# Mutating a minibinder against TerE

The target is the tellurium resistance protein TerE from Serratia marcescens.

Target sequence: MAVSLVKGGNVSLTKEAPTMNVAMVGLGWDARVTDGQGFDLDASVFAVGEDGKVLSDAHFIFFNNKTSPDGAVEHQGDNRTGEGDGDDEQVKIDLTKVSADIKKLVFAVTIYDAEARKQNFGMVSNSFMRVYNNDNGTEIARFDLSEDASTETAMVFGELYRHGAEWKFKAVGQGFAGGLAALASQHGVNI

Starting binder sequence: GEGESEEEREERRERRRRRRERRKEFEEALEIFREVLIEAIPEAKNFSPYRFSSLLAKVKRQGLLKNVLNGQHSPVLSFIFSL

All structures and binding effects here are predicted by a computer model, not measured.

## R19K, P49N and Y50L

Binder R19, in helix 1, forms salt bridges with target D78 and E89. In helix 3, P49 rests on target F62 and N65, and Y50 on target F60, F62, L180, A181 and I191. What happens when they become lysine, asparagine and leucine?

Computed binding goes down, so the starting design remains the parent. K19 keeps target E89 but loses D78, N49 only grazes the surface, and L50 loses target L180 and A181. Any of these losses could be responsible.

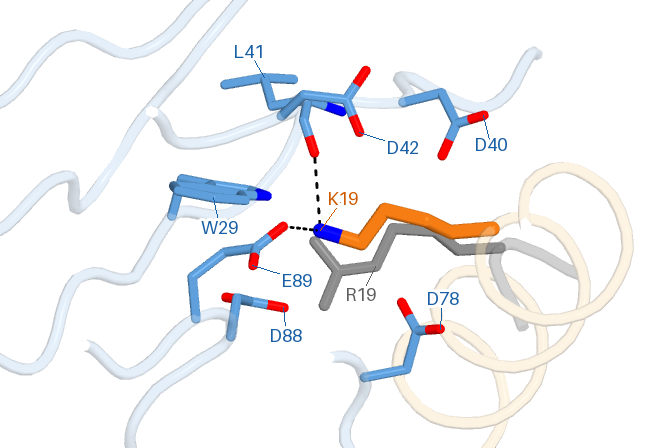
R19K near target D40, D78 and E89, with the old side chain gray, the new one orange and target residues blue. Throughout, dashed lines are the polar contacts of just the one model drawn; the text follows the consensus of the predictions, so the two can differ.

## R19D and E27T

Binder R19 also lies against target W29 and D40, while E27, further along helix 1, touches target F63 and pairs with K66. How do aspartate and threonine fare in their places?

This mutant scores below the parent. T27 hydrogen-bonds to target N64, but D19 puts a negative charge beside target D40 and E89, probably turning attraction into repulsion.

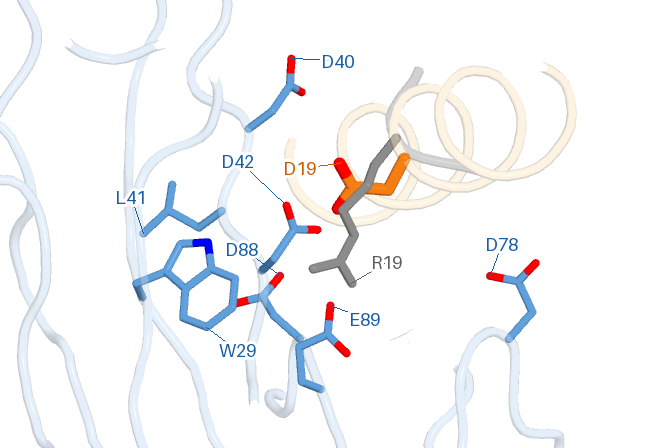
R19D with target D40, D78 and E89.

## R19P and E27A

What if proline replaces binder R19 among the target's acids, and alanine replaces E27 beside target F63 and K66?

The pair is predicted to impair binding. Both new residues make only glancing contact. Proline cannot form salt bridges and tends to disrupt helices, making it the likelier cause.

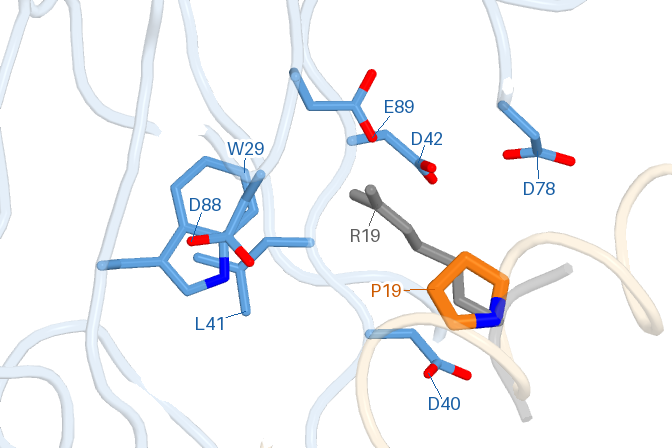
R19P with target D40, D78 and E89.

## R19K, E27K and N67Y

Binder R19 and E27 both hold salt bridges, whereas N67, in helix 4, has no stable target contact. What comes of two lysines and a tyrosine here?

Computed binding is about the same, and the parent stays. K19 retains the salt bridge to target E89 and a hydrogen bond to the L41 backbone, and K27 still touches target F63. Lysine seems an adequate substitute at 19, which points toward P49N or Y50L as the first mutant's problem.

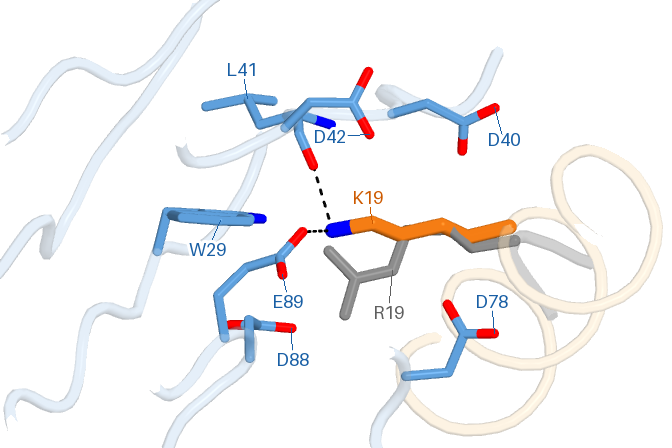
R19K with target L41, D78 and E89.

## E28K, K60Y and R61E

In binder helix 3, K60 hydrogen-bonds to target Y112 and R61 pairs with target D113. E28, in helix 1, has no lasting partner on TerE. Does mutating all three matter?

The mutant scores about level with the parent and is not kept. None of the new residues steadily engages the target, suggesting that the lost polar contacts contribute little in this pose.

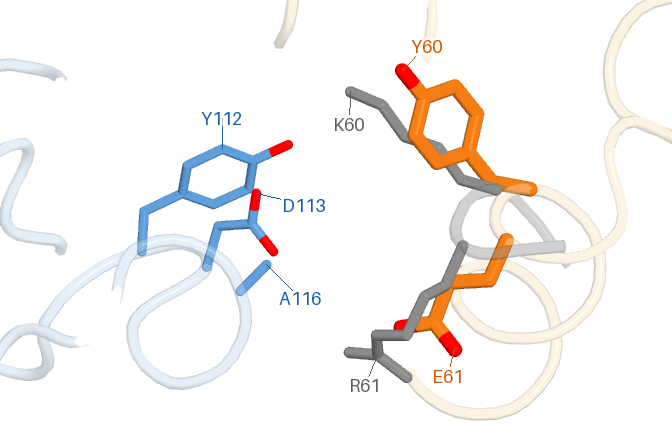
K60Y and R61E with target Y112, D113 and A116.

## S48N

Binder loop residue S48 sits against target D57 and hydrogen-bonds to the N190 backbone. What does asparagine do here?

Predicted binding hardly moves, so serine stays. N48 preserves those contacts and adds a hydrogen bond to target D57. Such a bond may gain little because it replaces bonds to water.

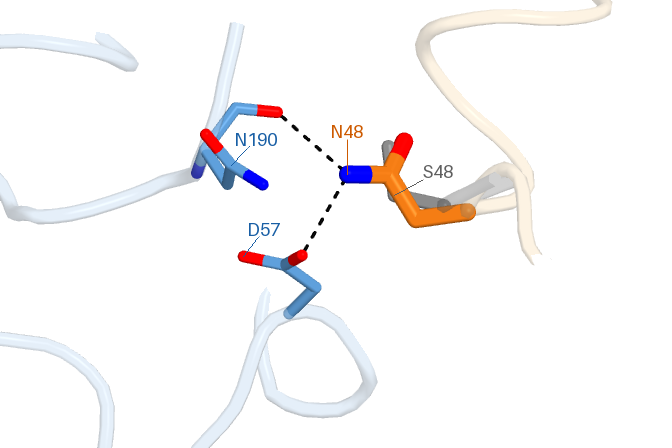
S48N with target D57 and N190.

## E27G

Glycine removes the binder side chain that meets target F63 and K66. How does the mutant compare?

It roughly ties with the parent, which is retained. G27 merely brushes target N64, so E27's contacts appear dispensable. This supports position 19 as the main source of the losses in the R19D and R19P mutants.

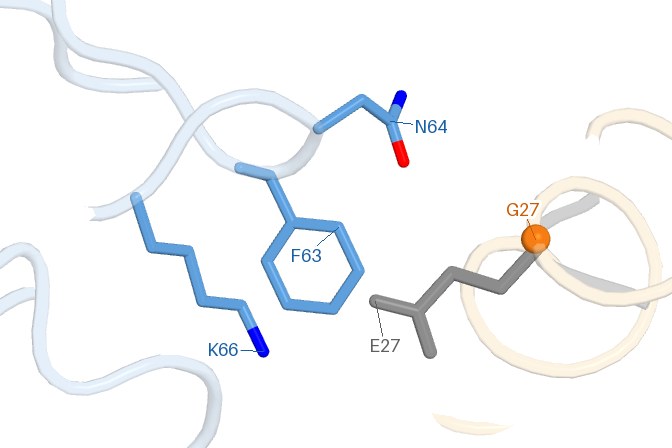
E27G with target F63, N64 and K66.

## R20H

Binder R20, in helix 1, leans on target D78 near the positively charged R80. What is the effect of histidine?

Computed binding is essentially unchanged, and the mutation is dropped. H20 lies against target R80 instead of D78. Relief from repulsion may offset the lost contact.

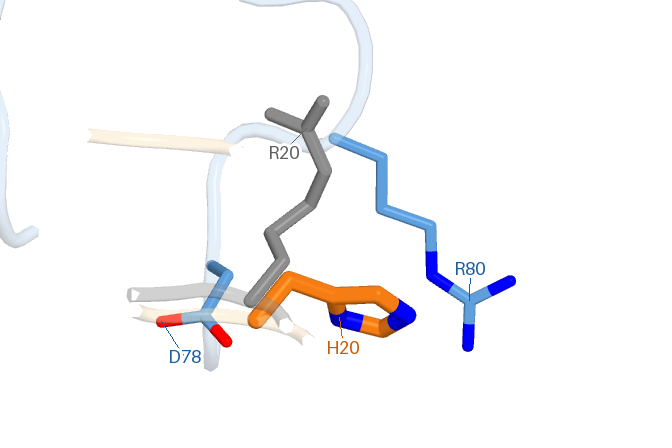
R20H with target D78 and R80.

## R19K and S53N

Binder S53, in helix 3, touches target F62 and hydrogen-bonds to N64. What if it becomes asparagine while R19, the partner of target D78 and E89, becomes lysine?

Computed binding goes up slightly, and this mutant becomes the parent. K19 holds target L41 and E89, and N53 keeps serine's partners. Asparagine may fit a little better, but the contacts do not explain the gain, and neither mutation is tested alone.

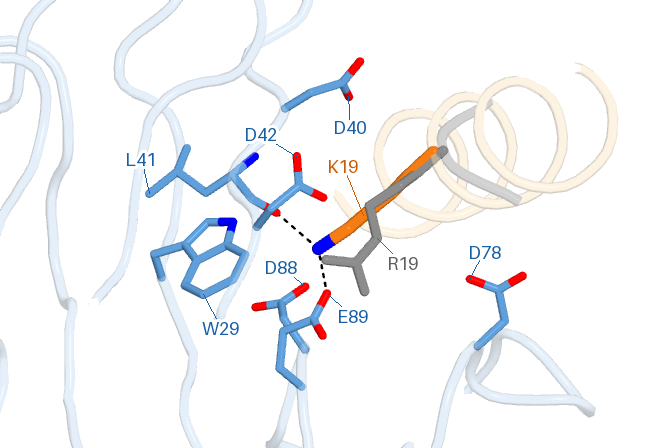
R19K with target L41, D78 and E89.

## R13E

Binder R13 lies in an arginine-rich stretch of helix 1, without a stable target contact. What follows from reversing its charge?

The mutation is predicted to improve binding and is carried forward. E13 has no steady target partner either, although neighbors shift: binder R15 now meets target A31, and K19 meets target D40. The effect is presumably indirect, perhaps through reduced repulsion within the helix.

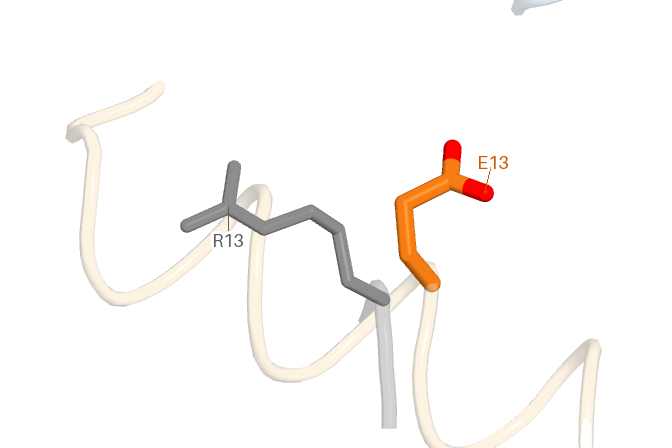
R13E, with no target residue close enough to draw.

## R16K and S48L

Binder R16, in helix 1, forms a salt bridge with target D85 and hydrogen-bonds to the D85 and D87 backbones, close to R80. Binder S48 still meets target D57 and N190. How do lysine and leucine perform?

This mutant scores far below the parent and is discarded. K16 loses its bonds to the acidic loop but remains near the like charge of target R80. L48 touches target D57 but gives up the N190 hydrogen bond. Both sites may need side chains that bond to the target backbone, though their effects cannot be separated.

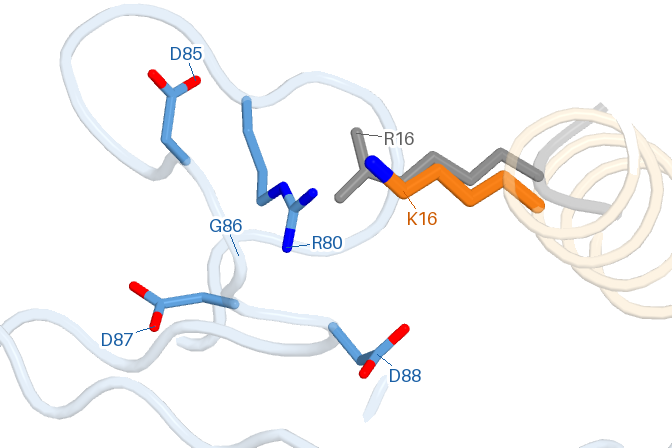
R16K with target R80, D85 and D87.

## S54T, R61E and Q62K

In the current parent, none of these helix 3 residues consistently touches TerE. What does changing them together do?

Predicted binding stays about where it was, and the parent stands. The replacements also lack stable target contacts, which probably explains the tolerance.

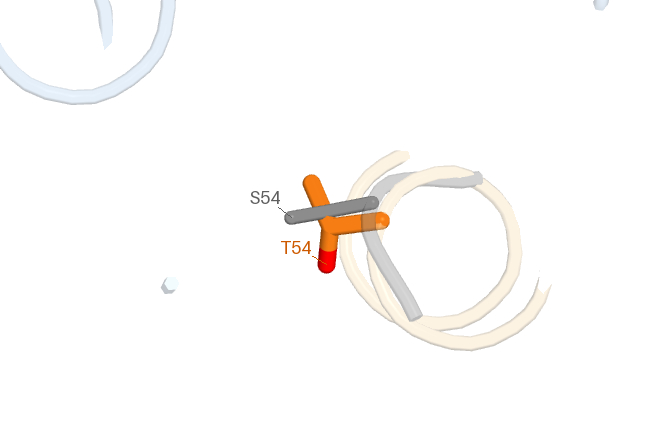
S54T, with no target residue near enough to show.

## K58L, K60Y and L64M

Binder K60 hydrogen-bonds to target Y112, while K58 in helix 3 and L64 in helix 4 have no steady partners on TerE. What results from leucine at 58, tyrosine at 60 and methionine at 64?

Together they are predicted to boost binding, giving a new parent. The pose shifts, and L58 settles onto the hydrophobic target residues L180, A181 and I191. Y60 lies against target F63 and Y112 and hydrogen-bonds to D42, while M64 makes no lasting contact.

Burial of nonpolar surface is a plausible reason. K60Y found no steady partner in the earlier mutant, so its fit seems to depend on the accompanying mutations or the pose. No single mutation can take the credit.

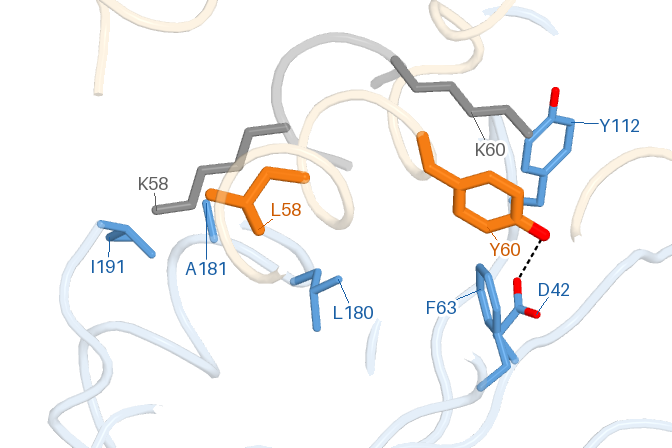
K60Y and K58L, with the old binder laid onto the new pose, beside target D42, F63, Y112, L180, A181 and I191.

## R51Q and R61E

In helix 3, binder R51 now touches target N190. R61 pairs with target E115, hydrogen-bonds to T153 and the I111 and D113 backbones, and rests on L180. What happens with glutamine and glutamate?

Computed binding shows little change, so the parent is kept. Q51 still touches target N190. E61 keeps the backbone bond to target D113, contacts G179 and hydrogen-bonds to the L180 backbone, possibly compensating for what arginine provided.

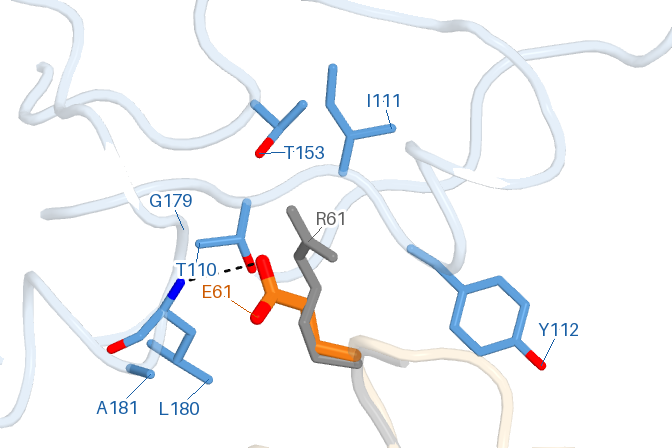
R61E with target I111, T153, G179 and L180.

## What TerE wants from a binder

The best design carries R13E, R19K, S53N, K58L, K60Y and L64M. It scores far above the starting binder, and its interface is predicted with confidence.

Final binder sequence: GEGESEEEREEREERRRRKRERRKEFEEALEIFREVLIEAIPEAKNFSPYRFNSLLALVYRQGMLKNVLNGQHSPVLSFIFSL

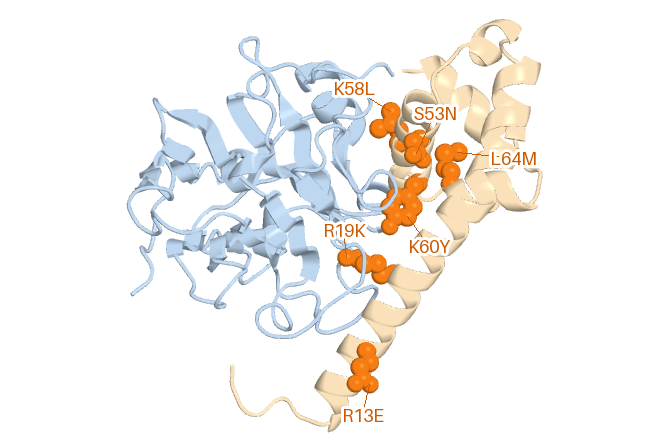
The final complex, with the target pale blue, the binder pale orange and side chains that differ from the start as orange spheres.

Along binder helix 1, the predictions favor positive side chains facing the target's acids: R16 at target D85, lysine or arginine 19 at target E89, R22 at target D40, and R23 at target D42, D78 and E89. At position 13, which lacks a steady target contact, they prefer glutamate to arginine.

They also favor covering the target's nonpolar surface. Binder F26 meets target F62 and F63, aliphatic L58 covers target L180, A181 and I191, and aromatic Y60 meets target F63 and Y112. Polar N53 hydrogen-bonds to target N64. The support for N53, L58 and Y60 comes only from combined mutations.

Binder positions 20, 27, 51 and 61 tolerate some substitutions, even ones that remove a salt bridge. The predictions argue against aspartate or proline at 19, against shortening R16 while making position 48 nonpolar, and, in the starting pose, against combining P49N with Y50L.